# Tuning a nanobody against a DUF2442 protein

How can one binding surface suit both acidic and greasy side chains? This site, on a DUF2442 domain-containing protein from Chryseobacterium, sets aspartates and glutamates beside exposed aromatic and aliphatic residues. A binder must cover the nonpolar parts without depriving the charges of water or partners.

Target sequence: MKSFDIKEIIGNKGKIVFDDLSTIDISLGIENNIDNLKEDLLQVELVNGNLLDVGWNPSFDIEGYFNVCVIKDYDWMGPFYLKKCNQWNDLNELIKEAIKFNLEK

Starting nanobody: QVQLQESGGGLVQAGGSLRLSCAASGSTSSIKIWGWYRQAPGKQREFVAISFGYFLKPAGSVKGRFTISRDNAKNTVYLQMNSLEPEDTAVYYCNVQSTFGEYWGQGTQVTVSA

Here is the predicted structure of the unmutated complex.
């Protein structure tokens, strides 16, 4: 079984508040996981107080996509970082990129 | 659209407690962030507490005295305020951020007498 190692990806750069993403068997692909793809998948309080939020939008919709965002000052309407993807490998890279962006800005 | 109805404000003596409620109606599944803010006369509106998914955090100035919580079945967020001080006197506002935008309640007055 293949899954995200969220603890490794986050490391000491944040505190995991909620994590359903690490429970998903990504070897099954997007379509076979659609019932697990909801708007709240991963929420992390990053070391500088910003929030990492990952979800699939619209929930349970094969035409949806992952949103990877960093929220500064609790301003979800104007995120500090926002990128989208619809593939597992791209999601892994976007999460790492979002954390790097948060630390460098 | 989201509509907010606040309740629970009033007059209380210092050291007392109040519980504020903010009930949401309308497109409540679209709400991403719930917040409590307050504004004392002549001051800027300031952050009090936030609920973002599973993240619940009071502002540092009220940590240990105020607790934010949520009842998803009732689409309601609460602010439990303990050990109230006269400095907590303000109009308290509920705020939500949703996919449709940002919404504010009308505010509820909290007055803490010495």
């Amino acid at each position: 079984m293949k899954s995200f190692d969220i603890k490794e990806i986050i490391g000491n750069k944040g505190k995991i508040v909620f994590d359903d993403l690490s429970t998903i068997d990504i070897s099954l692909g997007i379509e076979n996981n659609i019932d697990n793809l909801k708007e709240d998948l991963l929420q992390v309080e990053l070391v500088n107080g910003n929030l990492l939020d990952v979800g699939w939008n619209p929930s349970f919709d094969i035409e949806g996509y992952f949103n990877v965002c960093v929220i500064k000052d609790y301003d979800w309407m104007g995120p500090f970082y926002l990128k989208k993807c619809n593939q597992w490998n791209d999601l892994n890279e976007l999460i790492k990129e979002a954390i790097k962006f948060n630390l460098e800005k | 659209q989201v509509q907010l109805q606040e309740s629970g404000g009033g007059l209380v003596q210092a050291g007392g407690s109040l519980r504020l409620s903010c009930a949401a109606s309308g497109s409540t599944s679209s709400i991403k962030i719930w917040g409590w803010y307050r504004q004392a006369p002549g001051k800027q509106r300031e952050f009090v507490a936030i609920s973002f998914g599973y993240f619940l955090k009071p502002a540092g100035s009220v940590k240990g005295r105020f607790t934010i919580s949520r009842d998803n079945a009732k689409n309601t967020v609460y602010l439990q305020m303990n050990s109230l001080e006269p400095e907590d006197t303000a109009v308290y506002y509920c705020n939500v951020q949703s996919t449709f935008g940002e919404y504010w309640g009308q505010g509820t007055q909290v007055t803490v007498s010495a």

The structures and outcomes here all come from computation, and none has been measured. Numbering runs sequentially along each chain, rather than by an antibody scheme. Every mutation is in the binder. Each trial is compared with the baseline, the best design so far, and its mutations are discarded unless the variant becomes the new baseline.

## 1. What does Ile50Asn + Phe52Trp + Lys57Gly do to binding?

In CDR2, Ile50 rests on the target's Tyr74, Phe52 lies against its Leu51, Asp53, Ile71 and Trp76, and Lys57 forms a salt bridge with its Glu45.

Prediction: it weakens binding greatly, and no reliable pose emerges. Added polarity, extra bulk and the removed charge could each contribute.

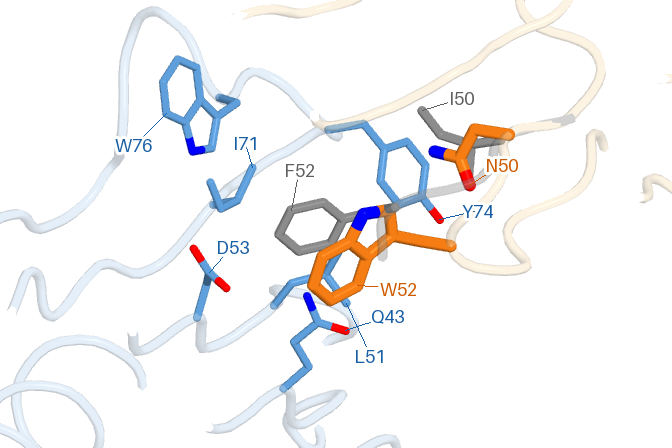
Phe52Trp and Ile50Asn overlaid on the earlier pose near target Leu51, Tyr74 and Trp76, with old side chains gray, new ones orange and target residues blue. Dashes in these pictures mark polar contacts in a single prediction; some don't hold up in repeat predictions, and the text doesn't count them.

## 2. Is Thr99Val a stronger binder, a weaker binder or no change?

Thr99, in CDR3, sits against the target's Trp76.

Prediction: no real change. Valine leaves Trp76 and only grazes the target's Met77, suggesting that neither the hydroxyl nor the original contact matters much.

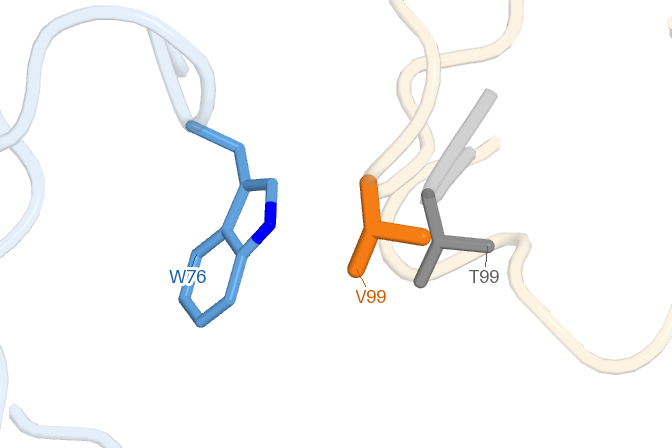
Thr99Val beside target Trp76.

## 3. Relative to the baseline, is Gln97Ser tighter or looser?

Gln97, in CDR3, hydrogen-bonds to the target's backbone at Tyr74, Trp76 and Met77, and leans on Met77.

Prediction: looser, with no dependable pose. Serine is polar too, but probably too short to bridge this loop's backbone as glutamine's amide does.

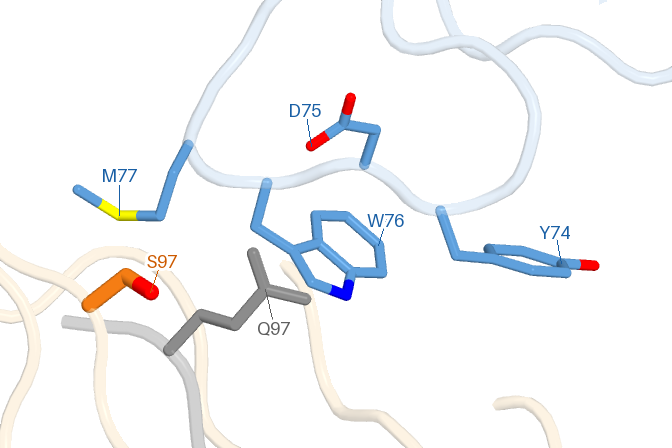
Gln97Ser with target Tyr74, Asp75, Trp76 and Met77.

## 4. What's the binding verdict on Lys32Phe + Ile33Tyr + Thr99Trp?

Lys32 and Ile33 in CDR1, and Thr99 in CDR3, all touch the target's Trp76.

Prediction: strongly unfavorable, and the model cannot place the binder confidently. The new rings may crowd Trp76, and a positive charge disappears near the target's acids, but these effects cannot be separated.

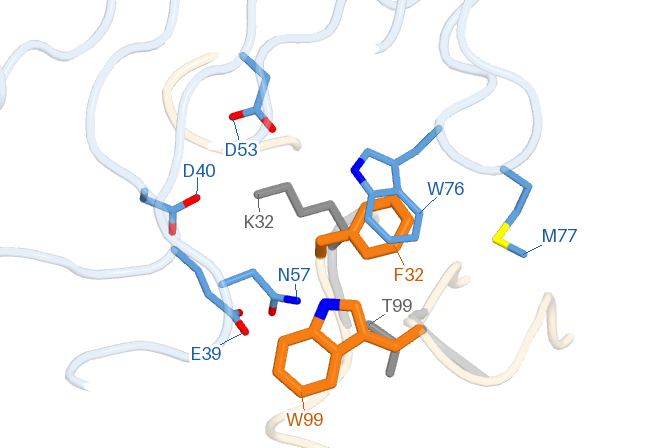
Thr99Trp and Lys32Phe superimposed on the earlier pose, near target Glu39, Asp40, Trp76 and Met77.

## 5. Does Ile33Tyr + Phe52Asp + Gly101Asn make the binder stickier?

Ile33 meets the target's Trp76, Phe52 covers its Leu51, Asp53, Ile71 and Trp76, and Gly101 in CDR3 brushes its Met77.

Prediction: no, far less sticky, with an unresolved pose. A carboxylate beside the target's Asp53 is a plausible cause, though the other mutations may share the blame.

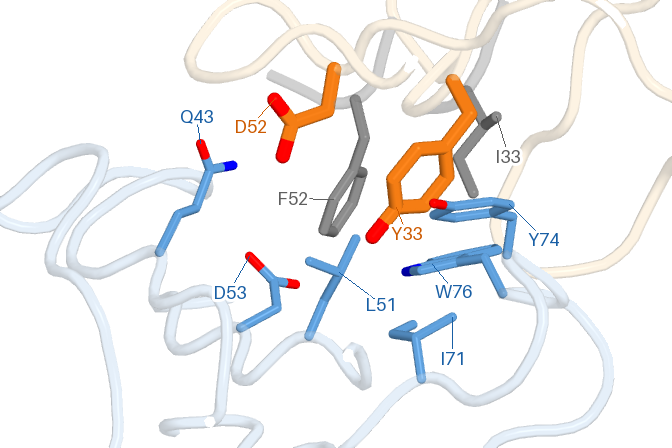
Phe52Asp and Ile33Tyr laid onto the earlier pose, with target Asp53, Ile71, Tyr74 and Trp76.

## 6. Would Ile33Thr hurt the binder's grip?

Ile33 makes a nonpolar contact with the target's Trp76.

Prediction: no, binding should hold steady. Threonine still reaches Trp76, although the binder's Phe52 loses target Ile71 and its Gln97 loses the hydrogen bond to Met77. A smaller branched residue apparently does much the same job.

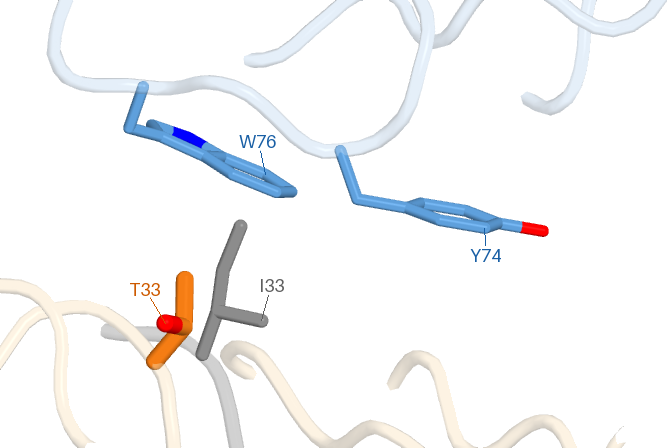
Ile33Thr near target Tyr74 and Trp76.

## 7. What does Ile33Met do to binding?

Ile33, branched close to its backbone, packs against the target's Trp76.

Prediction: it strengthens binding greatly, and this variant becomes the baseline. Methionine reaches the target's Ile71 and Tyr74. The binder's Gln97 gains packing on Trp76, while its Phe52 lets go of Leu51. A longer, flexible chain probably fills nonpolar space that isoleucine and threonine cannot reach.

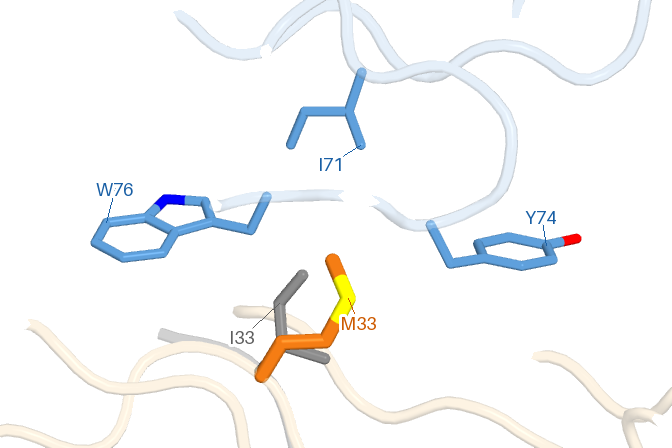
Ile33Met among target Ile71, Tyr74 and Trp76.

## 8. Where does Tyr54Gln fall: stronger, weaker or unchanged?

Tyr54, in CDR2, lies against the target's Phe18 and Asp40, and its backbone hydrogen-bonds to Gln43.

Prediction: a weaker binder. Glutamine keeps the Phe18 contact and the backbone bond but loses Asp40. In this arrangement, it may cover the surface less well than a ring.

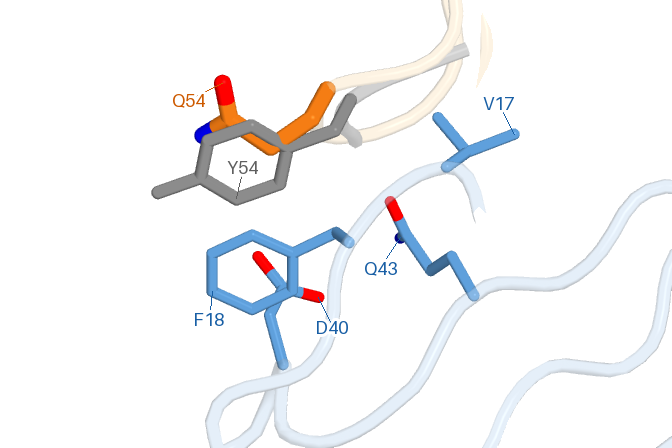
Tyr54Gln with target Phe18, Asp40 and Gln43.

## 9. Is Tyr54Phe + Gln97Thr + Gly101Met tighter or looser than the baseline?

Tyr54 contacts the target's Phe18, Asp40 and Gln43. Gln97 bonds to its backbone at Tyr74, Trp76 and Met77, and Gly101 skims Met77.

Prediction: much looser, with a shifted pose. Phe54 keeps only Phe18, Thr97 touches Trp76 without the hydrogen bonds, and Met101 stays peripheral. The binder's Lys32 trades its salt bridge to target Glu39 for bridges to Asp40 and Asp53. Shortening residue 97 is a likely contributor, given trial 3, but is not isolated here.

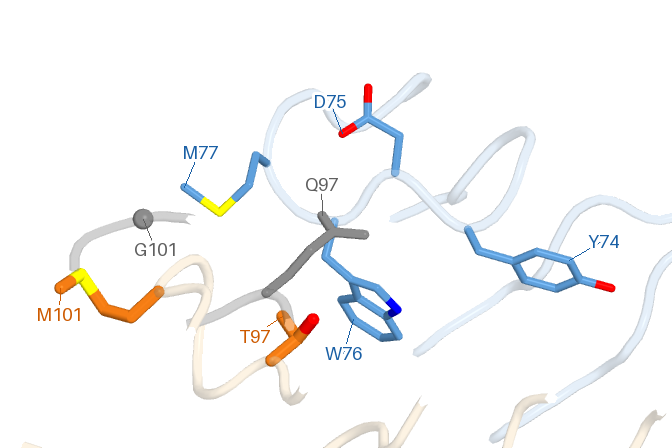
Gln97Thr and Gly101Met alongside target Tyr74, Trp76 and Met77.

## 10. What's the binding verdict on Gly101Pro?

Gly101 makes only glancing contact with the target's Met77.

Prediction: unfavorable, with much weaker binding. Proline's own contact is just as faint, but the binder's Met33 loses target Tyr74, Phe52 trades Ile71 for Gln43 and Leu51, and Lys32 switches from Glu39 to Asp53. Proline's constrained backbone may reshape CDR3 and disturb the neighboring loops.

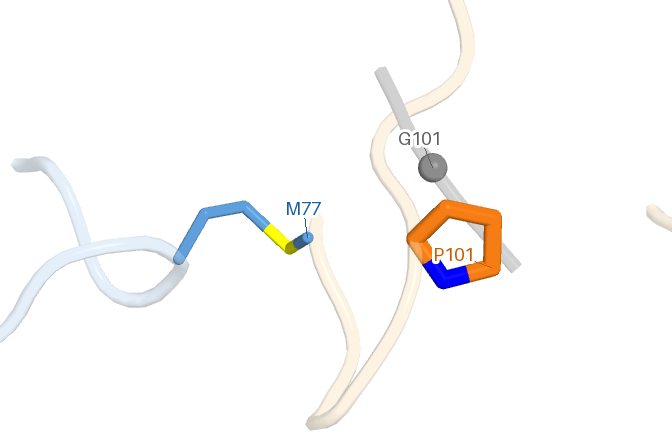
Gly101Pro beside target Met77.

## 11. Does Lys32Arg make the binder stickier?

Lys32 pairs with the target's Glu39 and rests on its Trp76.

Prediction: yes, stickier, and the mutation joins the baseline. Arginine keeps those contacts and adds salt bridges to the target's Asp40 and Asp53. Its broad guanidinium group can probably serve clustered carboxylates better than lysine's compact amine.

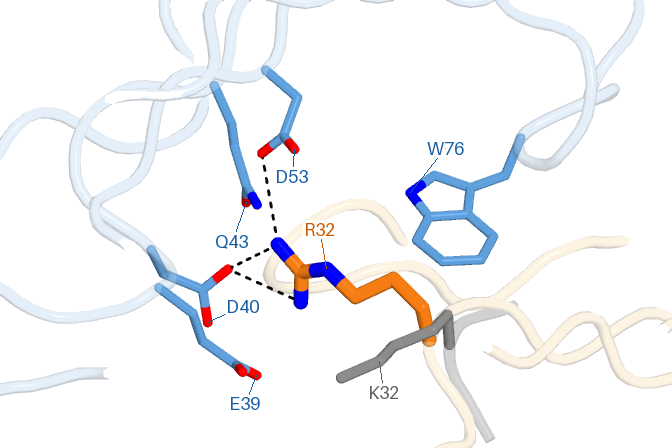
Lys32Arg with target Glu39, Asp40, Asp53 and Trp76.

## 12. Would Arg32Glu hurt the binder's grip?

Arg32 bridges the target's Glu39, Asp40 and Asp53 while lying against Trp76.

Prediction: yes, it would weaken binding severely, leaving no trustworthy pose. Reversing the charge presumably replaces attraction with repulsion.

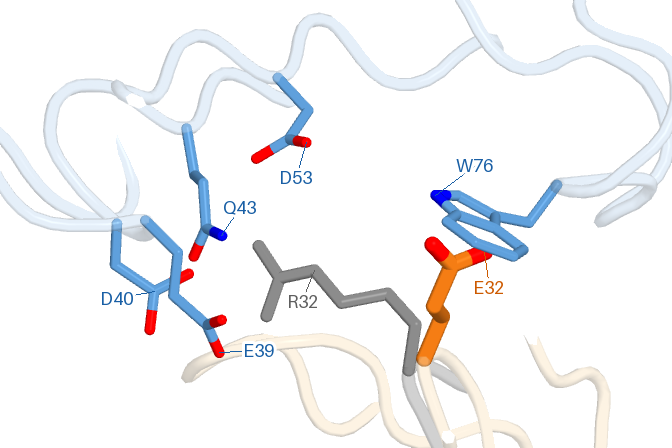
Arg32Glu overlaid on the earlier pose, facing target Glu39, Asp40 and Asp53.

## 13. What does Phe52Lys do to binding?

Phe52 now packs against the target's Asp53, Ile71 and Trp76.

Prediction: it weakens binding, and the pose moves. Lysine touches Trp76 and forms salt bridges with Asp40 and Asp53, but the binder's Arg32 loses those same partners. The two cations seem to compete, so the ring is given up for little electrostatic gain.

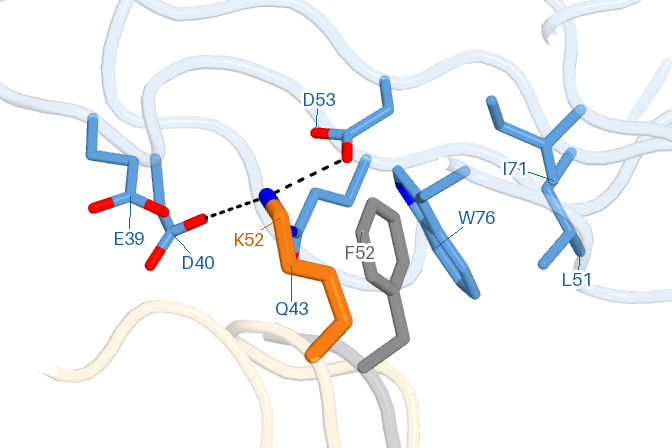
Phe52Lys near target Asp40, Asp53, Ile71 and Trp76.

## 14. Does Met33Ile + Leu56Ile + Ser98Thr count as stronger, weaker or no change?

Met33 contacts the target's Ile71, Tyr74 and Trp76. Leu56 in CDR2 has no lasting target contact, and Ser98 in CDR3 grazes Trp76 and Met77.

Prediction: a much weaker binder. Ile33 reaches only Trp76, while Ile56 and Thr98 remain as uninvolved as their predecessors. Undoing trial 7 is the likeliest explanation, though the other mutations could affect loop shape.

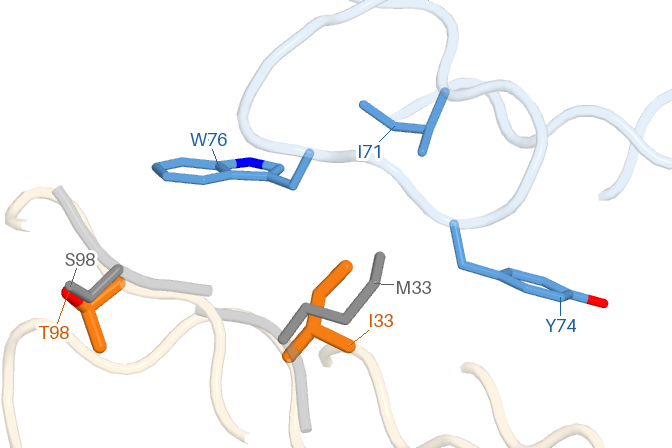
Met33Ile and Ser98Thr with target Ile71, Tyr74 and Trp76.

## 15. Compared with the baseline, is Ile50Val + Phe52Gly + Glu102Asp tighter or looser?

Ile50 sits on the target's Tyr74, Phe52 on its Asp53, Ile71 and Trp76, and Glu102 in CDR3 just reaches its Met77.

Prediction: far looser, and no convincing pose is found. Every side chain shrinks. Removing the ring at 52 could leave a sizable cavity, but its share of the loss is unknown.

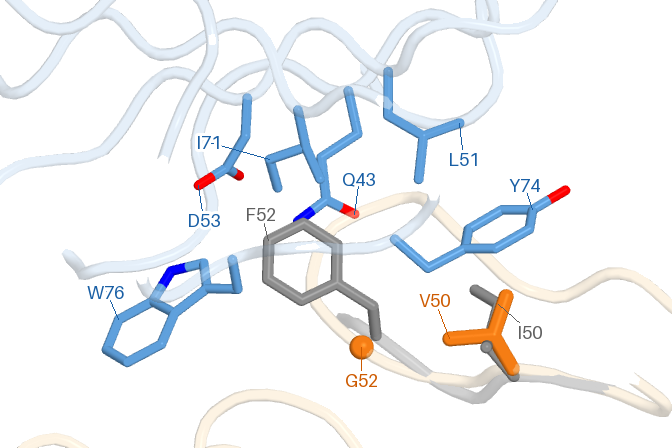
Phe52Gly and Ile50Val superimposed on the earlier pose, near target Ile71, Tyr74 and Trp76.

## 16. What's the binding verdict on Tyr54Asp + Phe55Met + Gly101Met?

Tyr54 touches the target's Phe18, Asp40 and Gln43. Phe55, also in CDR2, spreads over its Val17, Gln43, Val44, Glu45 and Leu51, while Gly101 brushes Met77.

Prediction: favorable, with stronger binding, and all three mutations enter the baseline. Asp54 packs against the target's Val17 and forms a backbone-to-backbone hydrogen bond with it. Met55 keeps Val17 and Glu45, and Met101 hardly touches Met77.

The binder's Phe52 trades target Ile71 for Val17 and Gln43. Arg32 gains a hydrogen bond to Glu39's backbone but loses its Asp40 salt bridge, and Gln97 loses its bond to Met77. Shedding the rings may let CDR2 settle against the Val17 strand, though no single mutation can take the credit.

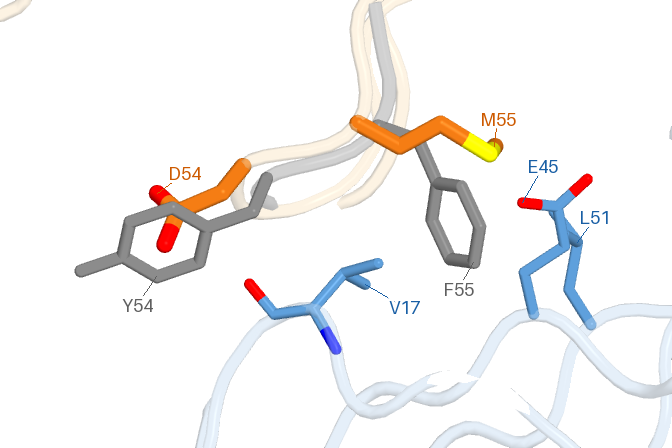
Phe55Met and Tyr54Asp with target Val17, Glu45 and Leu51, the old binder laid onto the new pose.

## 17. Does Met101Ile make the binder stickier?

Met101 lies at the fringe of the interface, by the target's Met77.

Prediction: no, about equally sticky. Isoleucine makes similarly faint contact, so the choice between these nonpolar side chains seems to matter little.

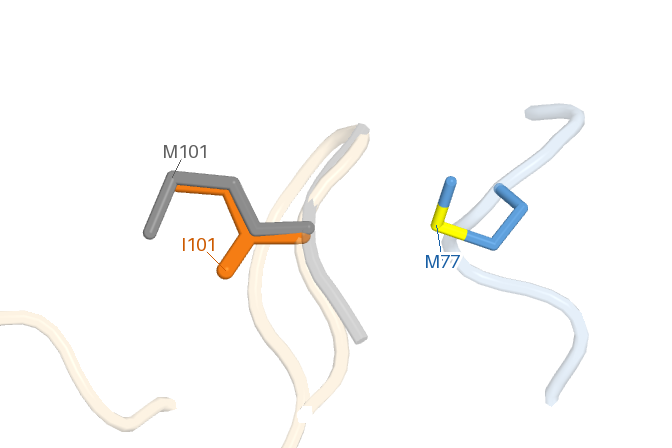
Met101Ile next to target Met77.

## 18. Would Ser29Gly + Arg32Ser + Ile50Arg hurt the binder's grip?

Ser29, in CDR1, skims the target's Glu39. Arg32 engages its Glu39, Asp40, Asp53 and Trp76, and Ile50 rests on its Tyr74.

Prediction: yes, it would weaken binding sharply, and the pose becomes uncertain. The target's acidic cluster loses its cation while a long charged residue replaces a compact nonpolar one. Either could be costly, and the effect of Gly29 is unknown.

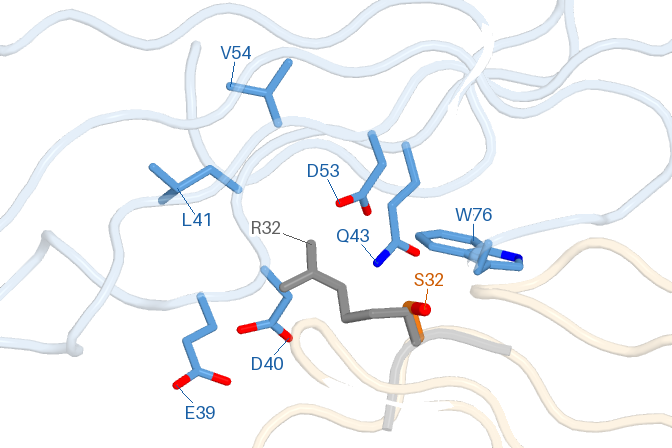
Arg32Ser laid onto the earlier pose, near target Glu39, Asp40, Asp53 and Trp76.

## What does this target want from a binder?

The best design comes from trial 16 and carries Lys32Arg + Ile33Met + Tyr54Asp + Phe55Met + Gly101Met. It is predicted to bind far better than the starting nanobody, with a confidently modelled interface.

Final sequence: QVQLQESGGGLVQAGGSLRLSCAASGSTSSIRMWGWYRQAPGKQREFVAISFGDMLKPAGSVKGRFTISRDNAKNTVYLQMNSLEPEDTAVYYCNVQSTFMEYWGQGTQVTVSA

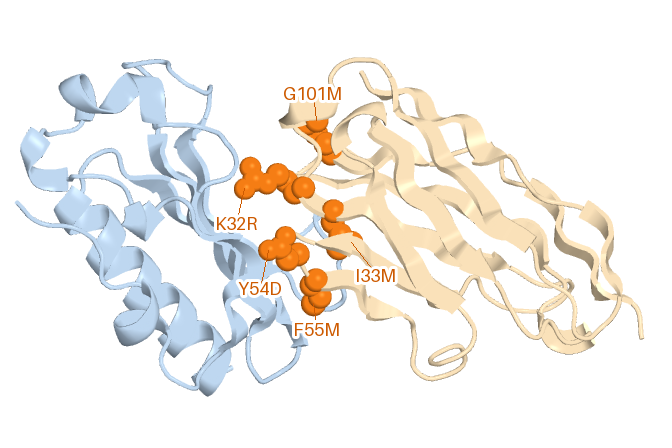
The final complex, with the target pale blue, the binder pale orange and side chains that differ from the start as orange spheres.

The predictions favor arginine at binder position 32, facing the target's Glu39, Asp40 and Asp53, and flexible, nonpolar methionine at 33, against its Tyr74 and Trp76. They also favor keeping glutamine at 97, whose amide reaches the backbone of that same loop, and phenylalanine at 52, between Trp76 and the target's strands. Each of these choices has support from a single-mutation trial.

The evidence elsewhere is less direct. The binder's Asp54 and Met55, favored only as part of a combination, lie against target Val17, and its Gly53 bonds through its backbone to Gln43. Its framework Phe47 and CDR2 Ile50 cover target Tyr74, and Lys57 pairs with Glu45, though none of these is varied alone.

The predictions argue against an acid at binder position 32, a competing lysine at 52, a short side chain at 97 and proline at 101. Crowding the target's Trp76 with several new rings also looks unpromising, while modest swaps at the rim, such as Thr99Val and Met101Ile, are expected to change little.